# Substitutions in a minibinder against an EthD domain-containing protein

The target was an EthD domain-containing protein.

Target sequence: MIKMIAAVCRRPGMTHAECLSYMQHVHGGLTLDNPLTLKIYRQNHVFDSAFGTGAEVSHSMAVARDVITELCWDNAGDMQATFSNEYVRTKVGPDGRNFSDQSAALSLVVAEHEQPVVQPAVGCGAKVMHFLRAAEGLDLETFFTRWARAHEMALAAPEVAGSLRRCVHNRQLPEFNKMLAYFGGKDLPIYEGVAGLWYDNAAVIGAFRAYERALLEINAEADTAFYRPEQSFFIYATEVPIYTRDKD

Starting binder: SEEEKVKELLDKVTQQLFDIFFELLAKYGLPDIKDPKKKEEAKEKILAEINKAIPILLNKYLKGHISGEEIEKNKKEMQLYFRLIIKHF

Backbone model:
Amino acid sequence: MIKMIAAVCRRPGMTHAECLSYMQHVHGGLTLDNPLTLKIYRQNHVFDSAFGTGAEVSHSMAVARDVITELCWDNAGDMQATFSNEYVRTKVGPDGRNFSDQSAALSLVVAEHEQPVVQPAVGCGAKVMHFLRAAEGLDLETFFTRWARAHEMALAAPEVAGSLRRCVHNRQLPEFNKMLAYFGGKDLPIYEGVAGLWYDNAAVIGAFRAYERALLEINAEADTAFYRPEQSFFIYATEVPIYTRDKD
Amino acid sequence: SEEEKVKELLDKVTQQLFDIFFELLAKYGLPDIKDPKKKEEAKEKILAEINKAIPILLNKYLKGHISGEEIEKNKKEMQLYFRLIIKHF
């Protein structure tokens, strides 16, 4: 299974709430009318976000995101078939100008890697997505290995173990960056990883902050350093399912 | 700048290679092949055709803008790239 993640900034003149409603009902409705080869479509409706570590005096670069979309296919052929289809090229793609600032577009192609948790649960209502930049000069495989190890080490903290219900590491597939550009991707994906983290609704920001604090401590040691926290960000969202293909 | 022009020409080559690649996927019916052995056979035929197109397009656009050594380097990198990406199809 292959996934595309896209981070949407609302177009000028829209409120956040208008963008959420349009994306869920109007834009999502185009997919429901003709899902093509798509397997899964989720929209993560953003409540809040933070960029950097809090040690910075000002933002170096930050754009507020309104929705993080996840599109999944069984393989790259199904993904390409969706993007090349006349319906997408003439209906779905052009609709983007009605809700998004395309100059601020962020997208990447990823593979999912489920991570262990101590107290797993389903149906959790609070989701965090953590966008990580790999440490400068670190090769991608070492980043993924250290990131997975940092997650396991963070589970040693009782607050982390007691609160985190699911974690997925979305690992960037850089071999798709040229294909994203071919289909109109405007920015090279600069985030090597995106974590999905699920919590119970209560105290989700505090729970994620305990997890992030553990990652920052692990990252402070040369042998375990893996990412650039000052150039990373997270969002807090409600996960809204749009489409899931039924198994037949 | 000359660096910007070379990048623009390489982007044109890459775009045309994707045009050819997706036409080949359709020609061989790759999305509809369920038999893994037939799927791998189709992939090798697609790679053989794309590997012939790569040096033609590189020479068409980049000859006179970069050295023959750089054309050969780009050829090898692009051939490796399509062999890598087709594994996901």

Every structure and verdict on binding here came from computation rather than measurement.

## I85Y

Computed binding dropped sharply with I85Y, in the binder's third helix. The isoleucine had rested against target E175 and F176. Tyrosine may have been too bulky for that space, but the mutant could not be placed reliably on the target, so this remained a guess. The starting design stayed the current lead.

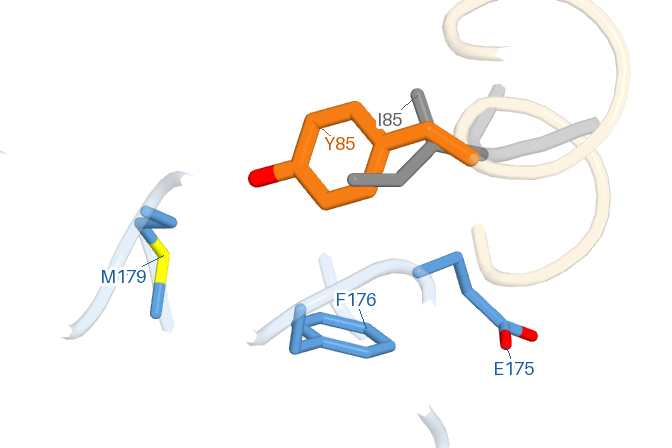
I85Y, with the old side chain in gray, the new one in orange and target E175, F176 and M179 in blue. Throughout, dashed lines are the polar contacts of just the one model drawn; the text follows the consensus of the predictions, so the two can differ.

## P31N

The loop substitution P31N ranked better and was carried forward. Proline had made no lasting contact with the target, whereas asparagine lay against target G77 and hydrogen-bonded to its backbone. Glycine leaves its backbone accessible to a small amide, which probably explained the gain.

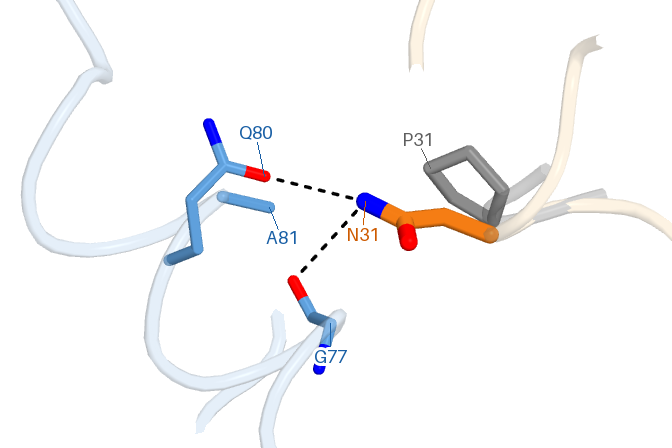
P31N beside target G77, Q80 and A81.

## F18Y

With F18Y in helix 1, the binder was predicted to bind more weakly than the current lead. Both rings contacted target K178, M179 and Y182, and binder L25 even gained a contact with target Q80. The contacts did not explain the loss, though burying an unpaired hydroxyl could have contributed.

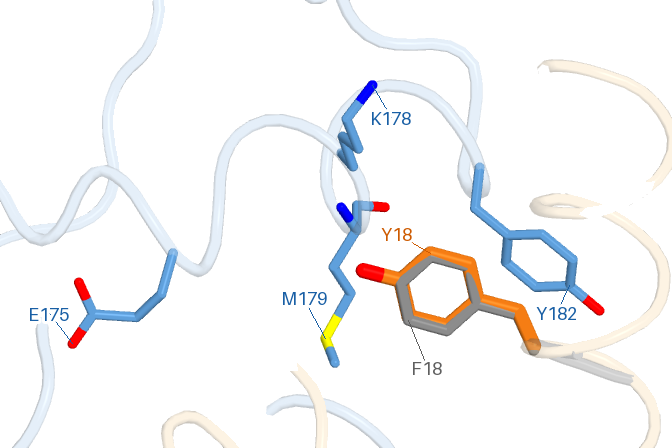
F18Y among target E175, K178, M179 and Y182.

## F22L

F22L, a turn further along helix 1, left predicted affinity about the same and was not adopted. Leucine kept the ring's contacts with target Q80, Y182 and F183, but both it and binder F89 lost touch with target M179. Gains elsewhere may have compensated: binder T14 met target K178, binder L25 met target Q80, and binder Y81 hydrogen-bonded to the backbone of target M179.

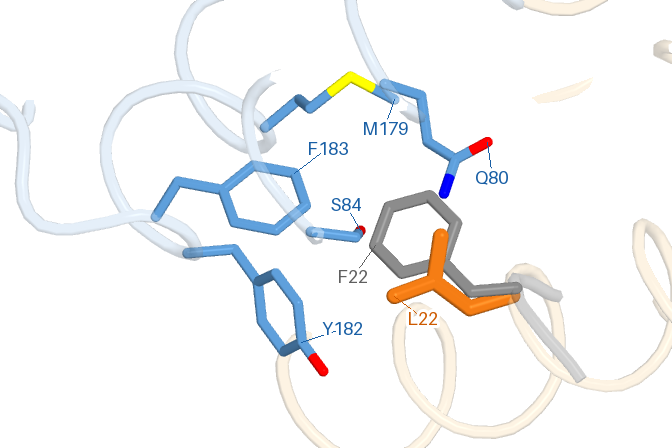
F22L with target Q80, S84, M179, Y182 and F183.

## F89L

Substituting the binder's last residue, F89L, made the modelled interaction much weaker. From just beyond helix 3, phenylalanine had touched target A76, G77 and M179, bridging two separate stretches of the target chain. Leucine perhaps lacked the broad, flat face for this, although the mutant gave no trustworthy complex to inspect.

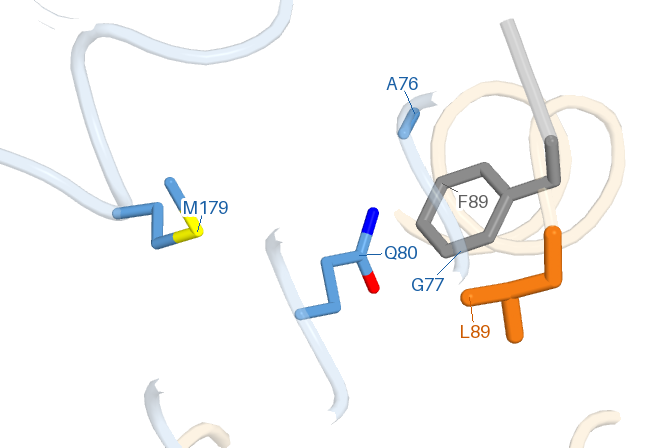
F89L near target A76, G77, Q80 and M179.

## F89N

F89N ranked far worse than the current lead. Asparagine traded the ring's contacts for one with target N75 and a hydrogen bond to the backbone of target G77. The binder also shifted: its F18 left target K178 and M179 for Q80, and its Q15 left target Y182. A small polar group apparently could not anchor this end of the interface.

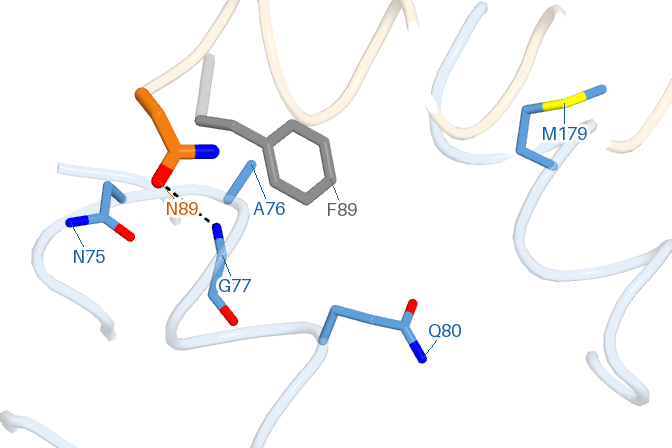
F89N alongside target N75, A76, G77, Q80 and M179.

## Q15F

Predicted affinity increased with Q15F in helix 1, and this substitution joined P31N in the current lead. Glutamine had touched target Y182; phenylalanine reached A181 as well, while neighbouring binder T14 settled against target K178. A methyl group and an aromatic ring offer a largely nonpolar surface, which likely suited phenylalanine better than an amide.

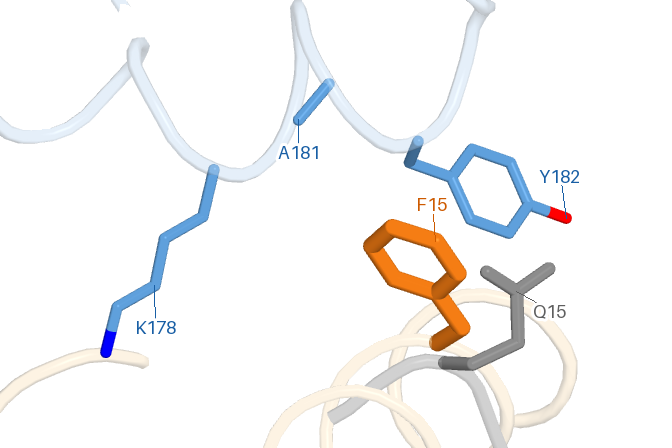
Q15F next to target K178, A181 and Y182.

## F18M

Computed binding went down for F18M. Methionine reached the same target residues as phenylalanine, K178, M179 and Y182, but binder F89 lost its contact with target M179. A flexible chain may have supported the surrounding packing less well than a rigid ring.

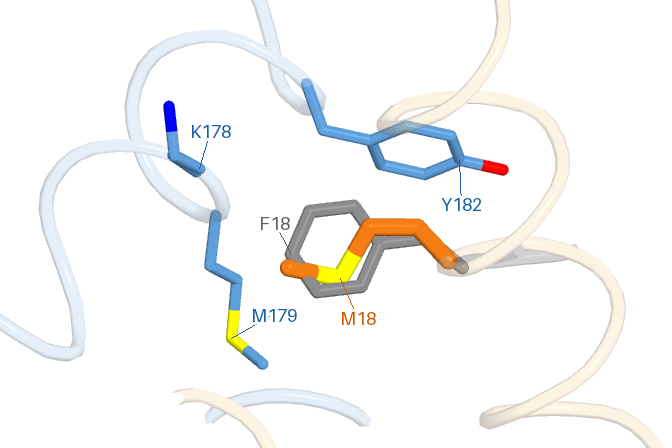
F18M against target K178, M179 and Y182.

## F18Q

The F18Q mutant was predicted to bind far more weakly. Glutamine kept target Y182 but gave up K178 and M179. The losses spread: binder F15 left target A181, binder F89 left target M179, and binder Y81 lost its hydrogen bond to the backbone of target E175. A polar amide was probably a poor match for this greasy patch.

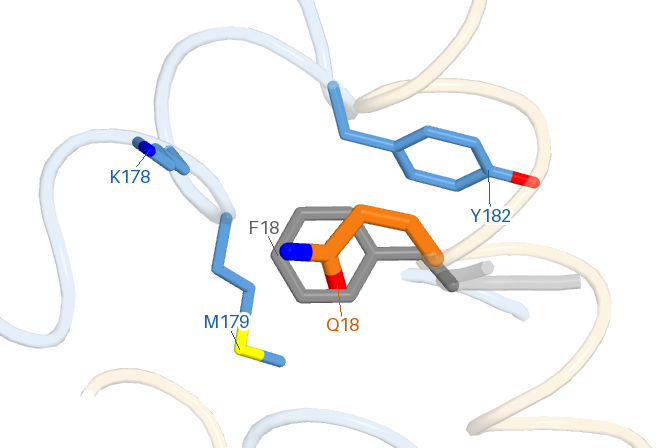
F18Q with target K178, M179 and Y182.

## F89H

F89H brought a large decrease in predicted affinity. No dependable bound arrangement emerged, so the fate of the contacts with target A76, G77 and M179 was unclear. Histidine is aromatic but smaller and more polar than phenylalanine, which suggested that a ring alone was not enough.

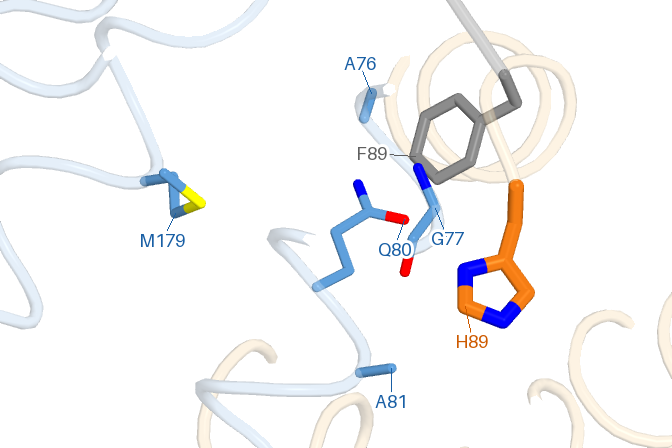
F89H near target A76, G77, Q80, A81 and M179.

## Y81M

The modelled interaction got stronger with Y81M in helix 3, so the current lead now carried P31N, Q15F and Y81M. Tyrosine had leaned on target E175 and hydrogen-bonded to its backbone. Methionine gave up that bond but touched both E175 and K178, whose side chains have nonpolar stems.

Further away, target Q80 gained contacts with binder L25 and F89 and a hydrogen bond with binder N31, while F89 left target M179. The slimmer side chain may have let the whole binder settle more favorably.

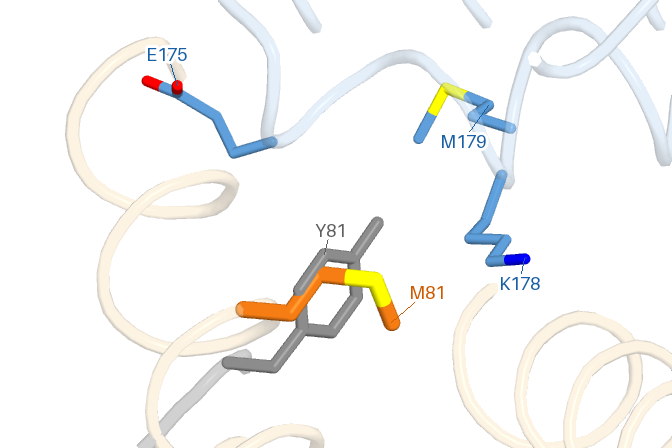
Y81M beside target E175, K178 and M179.

## F89Y

F89Y ranked about level with the current lead, and phenylalanine was retained. Tyrosine still covered target A76 and G77. However, target Q80 lost its contacts with binder positions 25, 31 and 89, and binder N31 lost its hydrogen bond to target G77. The contacts alone did not explain the tie, but keeping the six-membered ring may have mattered most.

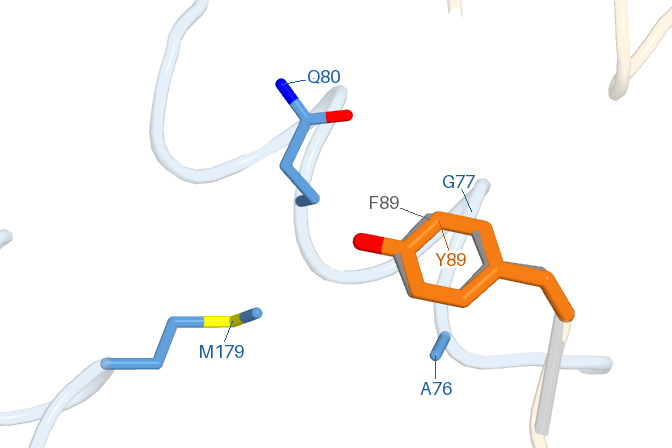
F89Y among target A76, G77, Q80 and M179.

## F18I

Computed binding hardly moved with F18I, which was not carried forward. Isoleucine held on to target K178 and Y182 but not M179, and binder D11 formed a salt bridge with target K178. A compact hydrophobic side chain, helped by that charge pair, may have made up for the missing ring.

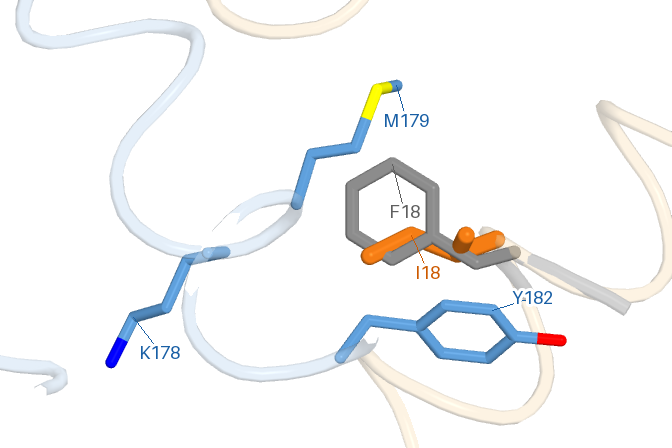
F18I next to target K178, M179 and Y182.

## H88M

At the end of helix 3, H88M ranked far worse. The backbone-to-backbone hydrogen bond with target A76 survived, as did the contact with target F176. Gone were histidine's hydrogen bond to target E175 and its contact with L173. Binder L25 also left target Q80, and binder N31 lost its bond to target G77. Methionine's side chain cannot donate a hydrogen bond to a carboxylate, a likely part of the penalty.

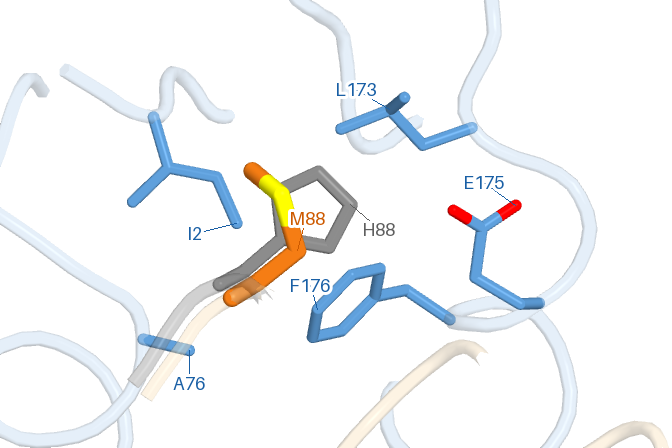
H88M with target I2, A76, L173, E175 and F176.

## F89I

Predicted affinity fell steeply with F89I. Isoleucine touched target A76 and G77 but not Q80, which also lost its contacts with binder L25 and N31. Tyrosine had shed those same contacts without a clear cost, so shape was the likelier cause: a branched side chain cannot lie flat over alanine and glycine as a ring can.

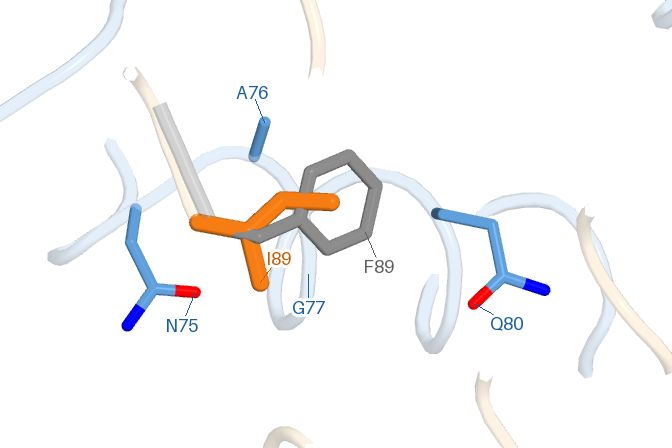
F89I alongside target N75, A76, G77 and Q80.

## L25R

L25R, in helix 1, weakened the modelled interaction and was set aside. Leucine had nestled against target Q80, whereas arginine hydrogen-bonded to it. Binder N31 lost its own bond to Q80, and binder F89 regained target M179. Arginine seemed merely to exchange one hydrogen bond for another while sacrificing leucine's packing.

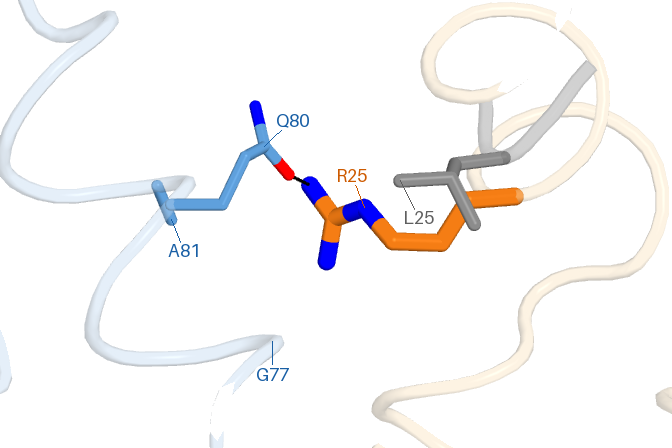
L25R near target G77, Q80 and A81.

## The final design and what this target wants

The best design combined P31N, Q15F and Y81M. It ranked far better than the start, and its interface was predicted with confidence.

Final binder: SEEEKVKELLDKVTFQLFDIFFELLAKYGLNDIKDPKKKEEAKEKILAEINKAIPILLNKYLKGHISGEEIEKNKKEMQLMFRLIIKHF

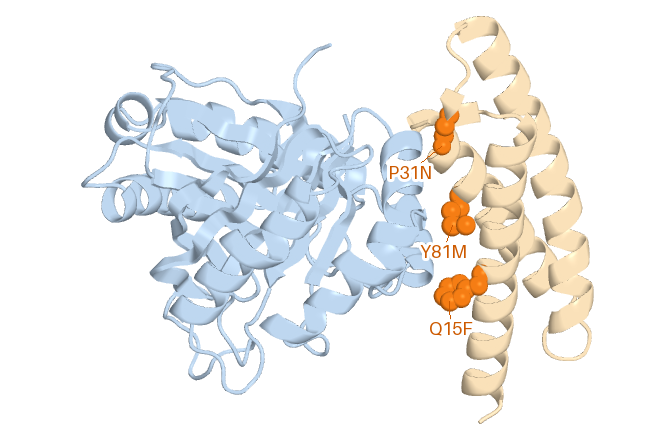
The whole final complex, with the target in pale blue, the binder in pale orange and the side chains changed by P31N, Q15F and Y81M as orange spheres.

Along binder helix 1, the predictions favored hydrophobic side chains facing the target surface from K178 to F183: phenylalanine at 15, phenylalanine or isoleucine at 18, and phenylalanine or leucine at 22. In helix 3, they preferred methionine at 81 and isoleucine at 85 to tyrosine, around target E175. Binder position 89 called for phenylalanine or tyrosine over target A76 and G77.

The favored polar residues had specific partners: binder H88 with target E175, and binder N31 with target G77 and Q80. Binder D19 also hydrogen-bonded to target Y182, but was never varied.

The predictions argued most strongly against leucine, isoleucine, asparagine or histidine at binder position 89, tyrosine at 85, methionine at 88 and glutamine at 18. Tyrosine or methionine at 18 and arginine at 25 also lowered computed binding, though less severely.